# Nanobody substitutions against a DUF4440 domain-containing protein

Our target is a DUF4440 domain-containing protein from Actinomycetes: MPPERVSPTTDVHGHVAAYTAAFATGSGAAVDLFYERDAILVPQPGTALTGTAERLAAYEHLLGFGVPMVAETRHLHVTGDIALSVVEWSMRGTARQGYPLDLSGVSADVLRRGSDGRWRYLINNPFGTVEPQVQ

Our starting nanobody, numbered sequentially along the chain: QWQLVESGGGLVQAGGSLRLSCTASGFTFSKFANGWYRQTAGNEREWVAFILNFFQTNYADSVKGRFTISRDNAKNTVYLQMNSLKPEDTAVYYCATNRSFSDDELSWGQGTPVTVSS

Predicted structure:
């Protein structure tokens, strides 16, 4: 049985749609394909994850809720192999665990075009406009 | 095996405070979302608060500003600090968590009763 696969895109404008489709598969491995090996994930202000295992744990935590991500690009600026992306996103619905999930944010992200011509997150910063929490 | 043990419930006058604790053994709390639910007689359990692995805390509207969830990873314990308590906060409070990322059922503590008198 072939697995359902979503791949990083060669068109940077398709990145967010492809990423949310990968997220919808429920597979941390599918989501991880959208990150550079050296990518930084900032799951909250003041915390940066730089390792594959730590990033995978973060994606799998979110995927475990079973709530789809909705995302719309607000701004996208491209120069060479680097893009700055600002995306409004949300996860709203009843979690698999039975409680109402209501997460949302505006990400400030850096994408990089790899040697294979495909765009991946180099810096993924889902709460990019939120100040770090004190305490 | 694994265990969740709640404590800290009791009787308190309106306007008072209580701190609930939930300690896990047999697995690591900090890998998962942990939360508190409460239940009054004849009603379904309702969500109160969650603390996420790497994300911010979330609260039900009815407790926002009065309750604070926190976690001490060294003690494998999650807390619910309840301030400015009201009679309508009277309930049995349950700790709940996943124990694996693929687990579609929550693991529950035994519950700790809280009574807020007028």
């Amino acid at each position: 049985m072939p697995p359902e696969r979503v791949s990083p895109t060669t068109d940077v404008h398709g990145h967010v749609a492809a990423y949310t489709a990968a997220f919808a598969t429920g597979s941390g491995a599918a989501v991880d394909l959208f990150y550079e090996r050296d990518a930084i994930l900032v799951p909250q202000p003041g915390t940066a994850l730089t390792g594959t295992a730590e990033r995978l744990a973060a994606y799998e935590h979110l995927l475990g809720f079973g709530v789809p991500m909705v995302a719309e690009t607000r701004h996208l600026h491209v120069t060479g192999d680097i893009a700055l992306s600002v995306v409004e996103w949300s996860m709203r619905g009843t979690a698999r665990q039975g409680y109402p999930l209501d997460l949302s944010g505006v990400s400030a992200d850096v994408l990089r075009r790899g040697s294979d011509g495909r765009w991946r997150y180099l810096i993924n910063n889902p709460f990019g406009t939120v100040e770090p929490q004190v305490q | 095996q694994w265990q969740l043990v709640e404590s800290g419930g009791g009787l308190v006058q309106a306007g008072g405070s209580l701190r609930l604790s939930c300690t896990a053994s047999g697995f690591t709390f900090s890998k998962f979302a942990n939360g508190w639910y409460r239940q009054t007689a004849g009603n379904e359990r309702e969500w109160v608060a969650f603390i996420l692995n790497f994300f911010q805390t979330n609260y039900a509207d009815s407790v926002k500003g009065r309750f604070t969830i926190s976690r001490d990873n060294a003690k494998n314990t999650v807390y619910l600090q309840m301030n400015s308590l009201k009679p309508e906060d009277t309930a049995v409070y349950y700790c709940a968590t996943n124990r694996s990322f693929s687990d579609d059922e929550l693991s529950w503590g035994q519950g700790t009763p809280v009574t807020v008198s007028s």

Every structure and binding effect here is predicted by computation, not measured.

## F to V at position 54, F to K at position 101

We begin with F to V at position 54 and F to K at position 101, and predicted affinity falls. Originally, F54 in CDR2 rests against the target's P43 and A58, and F101 in CDR3 against its E60 and H61. The mutant cannot be placed reliably, and either substitution could be responsible. The start remains our working design until a mutant outperforms it.

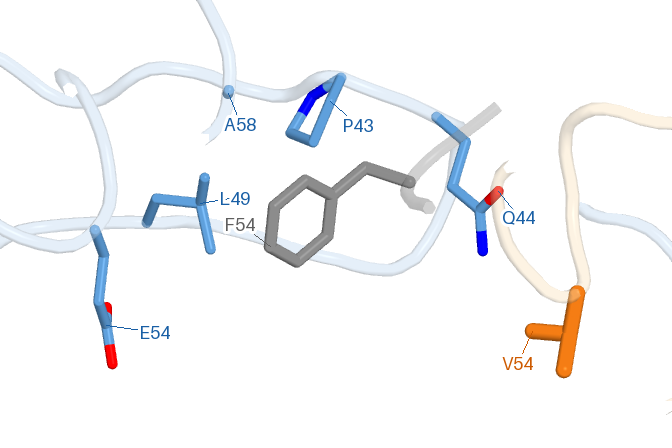
F to V at position 54, overlaid on the earlier pose, with the old side chain gray, the new orange, and target residues including P43 and A58 blue. Each close-up shows one of several predicted models, with close polar atoms joined by dashes; the text goes by what most predictions agree on, which may be fewer bonds.

## F to Y at position 32, D to G at position 103

Pairing F to Y at position 32 with D to G at position 103 underperforms in silico. The original residues only graze the target, at H61 and Q97 respectively, so their contacts hardly explain why the mutant's placement becomes uncertain.

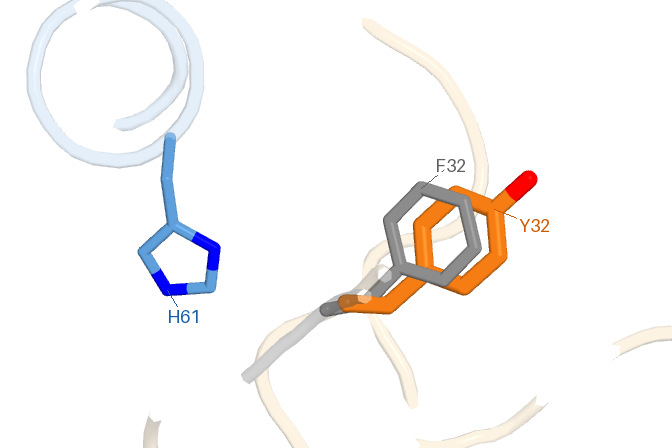
F to Y at position 32, overlaid on the earlier pose beside target H61.

## N to T at position 53

With N to T at position 53, predicted affinity holds about level. Both side chains lie against target H61, suggesting that either small polar residue can serve. We keep N.

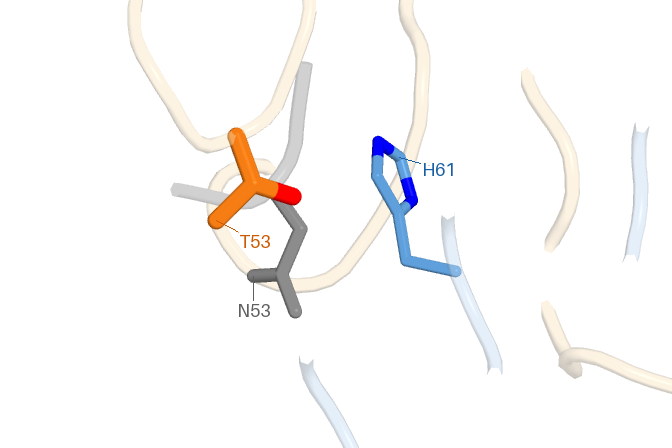
N to T at position 53, beside target H61.

## A to W at position 33

Predicted affinity falls with A to W at position 33. This CDR1 alanine touches target F65, whereas the mutant has no dependable fit. There is probably too little room for a large ring system.

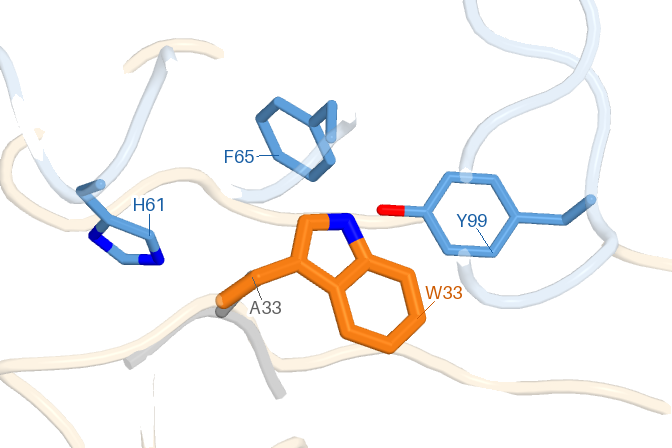
A to W at position 33, with target H61, F65 and Y99.

## D to P at position 104

D to P at position 104 makes little difference in silico. Proline touches target R96 just as aspartate does, so the negative charge seems dispensable at this stage. D stays.

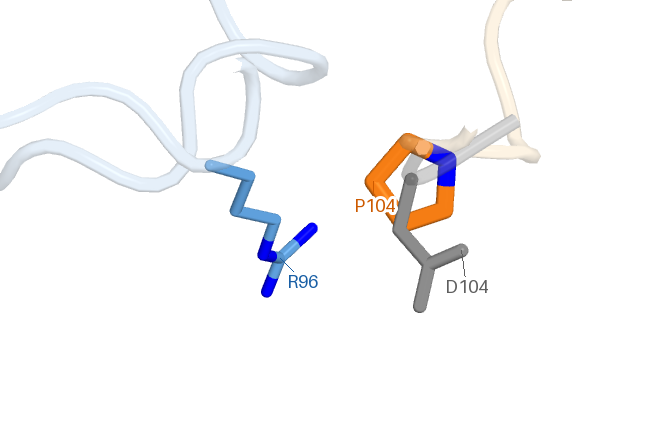
D to P at position 104, beside target R96.

## A to Q at position 33

The mutant with A to Q at position 33 underperforms in silico. Alanine's contact with target F65 gives way to an uncertain complex. Since flexible, polar glutamine does poorly along with tryptophan, size is the likely common problem.

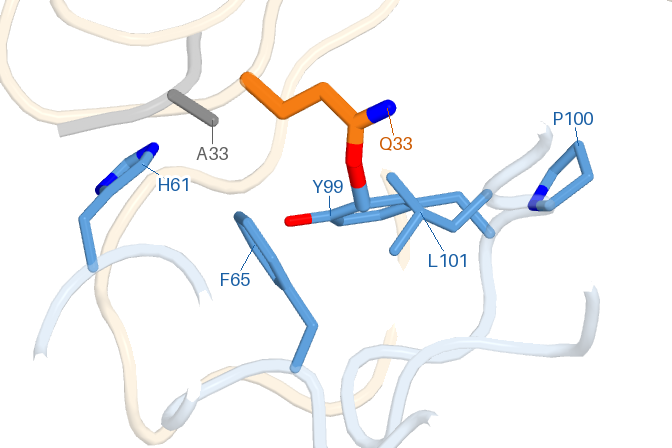
A to Q at position 33, with target H61, F65 and Y99.

## F to Q at position 32

Now take F to Q at position 32: predicted affinity falls. The phenylalanine only brushes target H61, yet without it no clear binding arrangement emerges. Perhaps its ring supports the shape of CDR1.

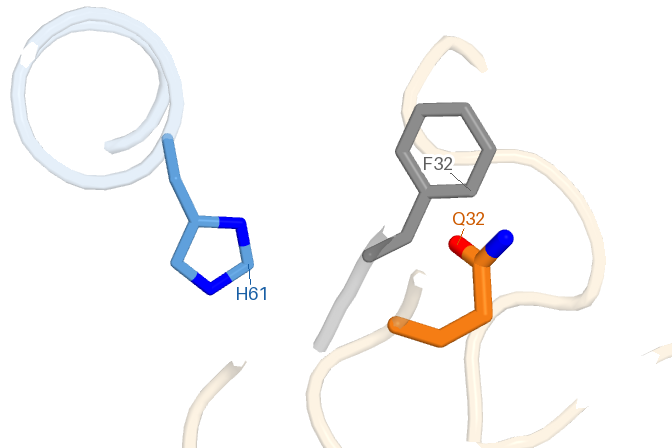
F to Q at position 32, beside target H61.

## F to S at position 101, S to Y at position 102

Pairing F to S at position 101 with S to Y at position 102 outperforms the working design in silico. Serine at 101 keeps the contact with target E60 and gives up H61. Position 102, previously without a lasting partner, now lies against target G64 and hydrogen-bonds to the backbone of target G26. Glycines leave the backbone exposed, which may suit a flat ring tipped with a hydroxyl.

CDR2 gains hydrogen bonds too, from the backbone of N53 to target H61 and from Q56 to the backbone of target P43. We cannot separate the substitutions' effects, and both go forward.

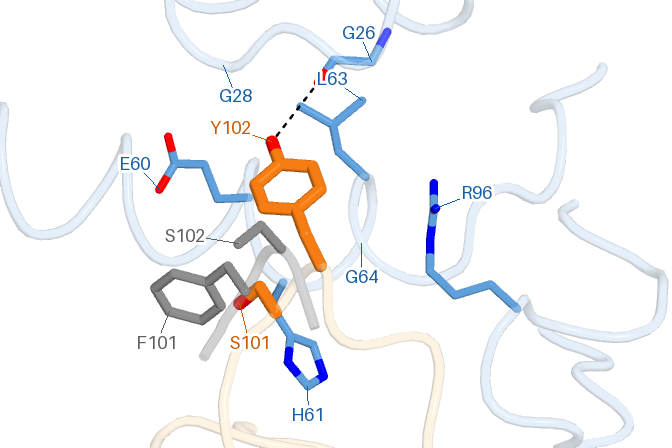
F to S at position 101 and S to Y at position 102, with target G26, E60, H61 and G64.

## S to R at position 101, Y to R at position 102

With S to R at position 101 and Y to R at position 102, predicted affinity falls steeply. The outgoing residues engage target E60, G64 and G26, while the mutant finds no convincing placement. Losing the ring may matter, as may bringing positive charges near target R96.

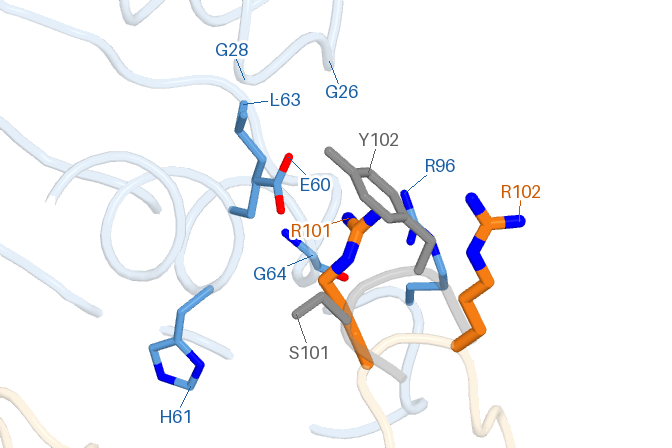
S to R at position 101 and Y to R at position 102, with target G26, E60, G64 and R96.

## F to M at position 54

F to M at position 54 underperforms badly in silico. In the working design, the ring meets target P43, Q44 and L49; with methionine, the complex is poorly defined. Hydrophobicity alone seems insufficient here.

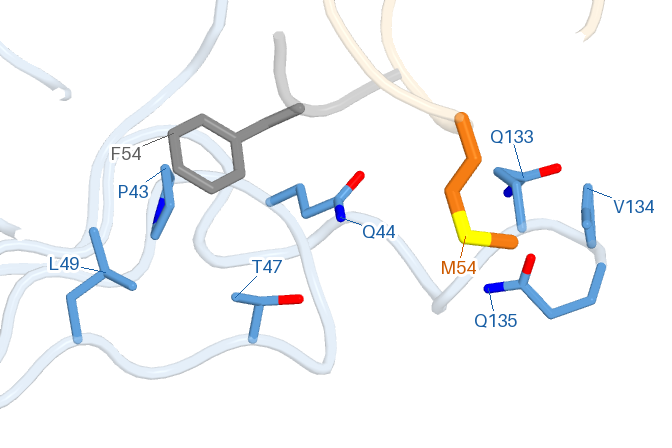
F to M at position 54, overlaid on the earlier pose near target P43, Q44 and L49.

## D to Q at position 103

For D to Q at position 103, predicted affinity falls. The aspartate's backbone hydrogen-bonds to target Q97, whereas glutamine only skims R96 and Q97. Further away, binder F54 loses target Q44, and binder Q56 loses its bond to target P43 and its contact with F127. A CDR3 substitution may therefore shift how the whole nanobody sits.

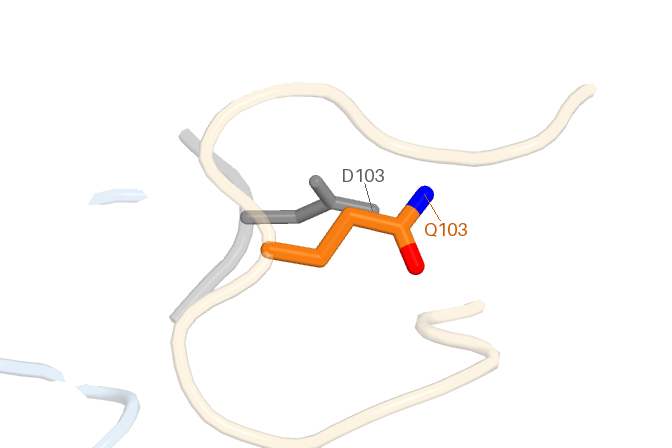
D to Q at position 103, with no target residue near enough to draw.

## K to Q at position 31, A to Y at position 33

Together, K to Q at position 31 and A to Y at position 33 underperform by a wide margin in silico. Beforehand, the lysine grazes target H61 and the alanine touches target F65 and Y99; afterwards, no placement is trustworthy. Crowding at 33 would fit the earlier mutants, though position 31 may contribute.

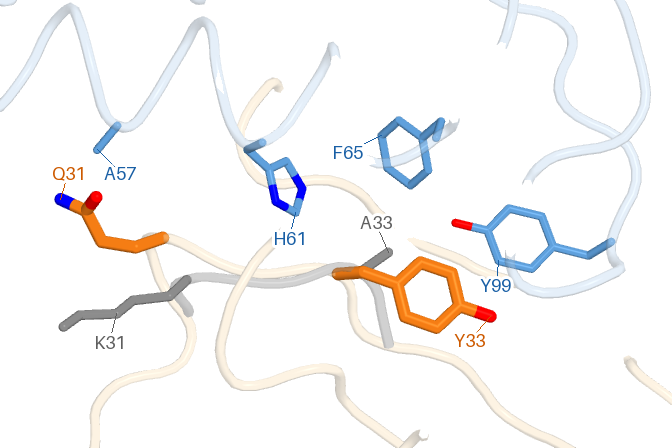
K to Q at position 31 and A to Y at position 33, with target H61, F65 and Y99.

## N to Q at position 98

Predicted affinity rises with N to Q at position 98. This CDR3 residue stays against target Q97 and adds a hydrogen bond to target Y99, plausibly because the extra methylene extends the amide's reach. Binder A33 and Y37 lose contact with Y99, apparently an affordable trade. Q98 joins the working design.

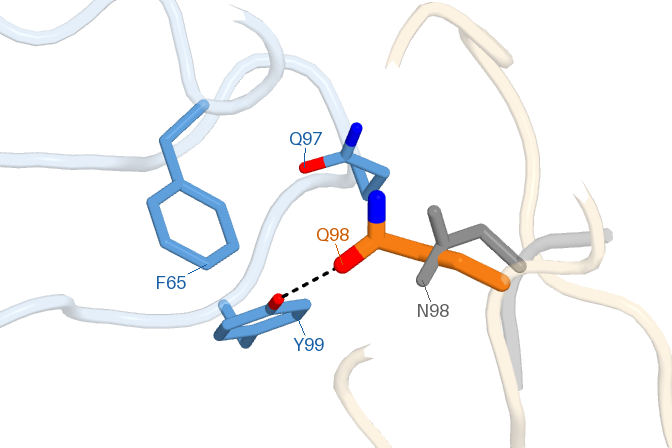
N to Q at position 98, with target F65, Q97 and Y99.

## N to K at position 58

With N to K at position 58, predicted affinity falls sharply. This CDR2 asparagine hydrogen-bonds to the backbone of target D102, and the mutant cannot be positioned with confidence. A short amide probably fits that backbone better than a long, charged chain, despite the nearby acid.

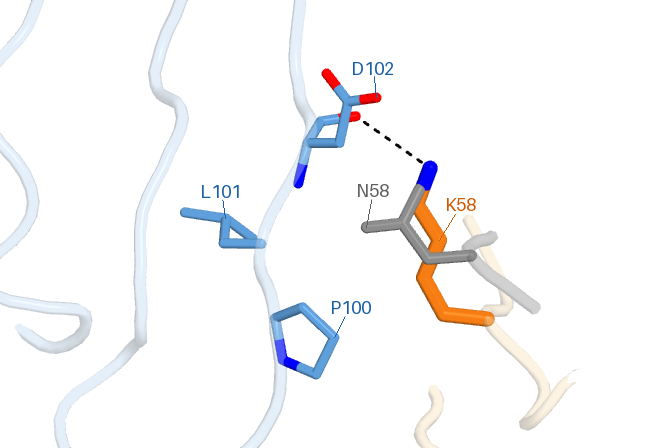
N to K at position 58, with target P100, L101 and D102.

## Q to L at position 56

Q to L at position 56 underperforms in silico. Glutamine hydrogen-bonds to the backbone of target P43 while leaning on L103 and F127. Leucine, whose side chain cannot hydrogen-bond, keeps only F127. Even among hydrophobic neighbours, the polar tip appears useful.

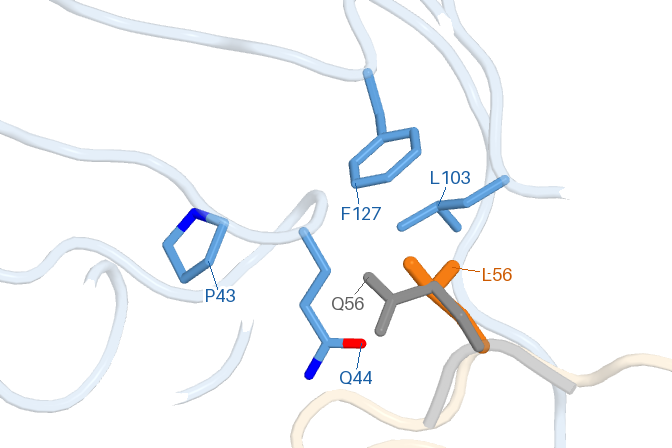
Q to L at position 56, with target P43, L103 and F127.

## N to K at position 53

With N to K at position 53, predicted affinity rises sharply. Lysine still lies against target H61 and bonds to it through the binder's backbone, while asparagine's side-chain hydrogen bond disappears. These contacts do not explain so large a gain. We carry K53 forward.

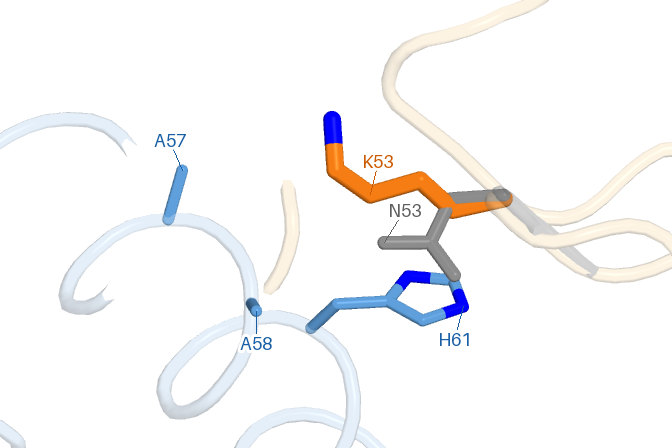
N to K at position 53, with target A57, A58 and H61.

## F to N at position 54

F to N at position 54 greatly underperforms in silico. The ring covers target P43, Q44 and A58, while the asparagine mutant lacks a reliable bound structure. Alongside the valine and methionine mutants, this suggests a need for a broad aromatic face.

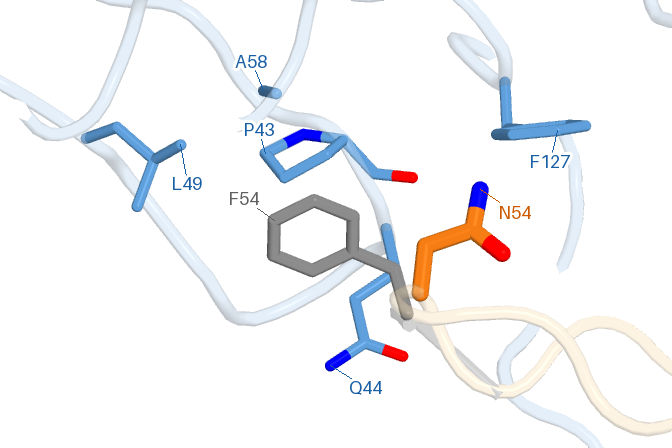
F to N at position 54, overlaid on the earlier pose near target P43, Q44 and A58.

## The design with K53, Q98, S101 and Y102

Our best design combines N to K at position 53, N to Q at position 98, F to S at position 101 and S to Y at position 102. It far outperforms the start in silico, with a confidently predicted interface.

Its sequence: QWQLVESGGGLVQAGGSLRLSCTASGFTFSKFANGWYRQTAGNEREWVAFILKFFQTNYADSVKGRFTISRDNAKNTVYLQMNSLKPEDTAVYYCATQRSSYDDELSWGQGTPVTVSS

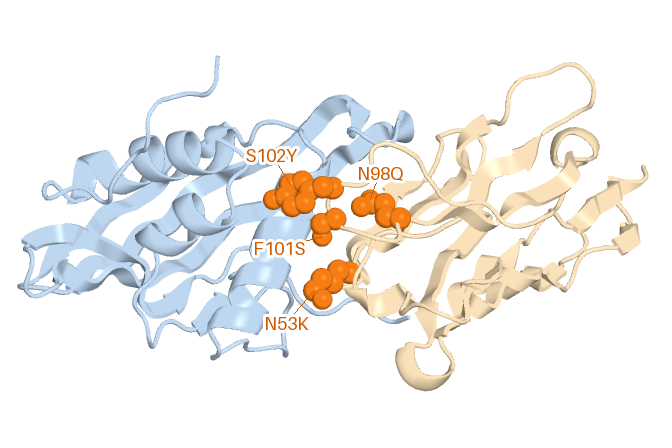
The final complex, with the target pale blue, the binder pale orange and the substituted side chains as orange spheres.

So what does this target want? In CDR2, the predictions favor lysine at 53 beside target H61, phenylalanine at 54 against target P43, and the amides Q56 and N58 bonding to the target's backbone. In CDR3, they favor glutamine at 98 reaching target Y99, serine at 101 paired with tyrosine at 102, and aspartate retained at 103.

Binder W47, F50, L52 and L106, never varied here, supply hydrophobic contacts around target F65 and Y99. Binder D104 forms a salt bridge with target R96 in the final model, although proline does about as well in the starting design.

The predictions argue against enlarging the binder's A33, replacing its F32 or F54, putting leucine at 56 or lysine at 58, and pairing arginines at 101 and 102.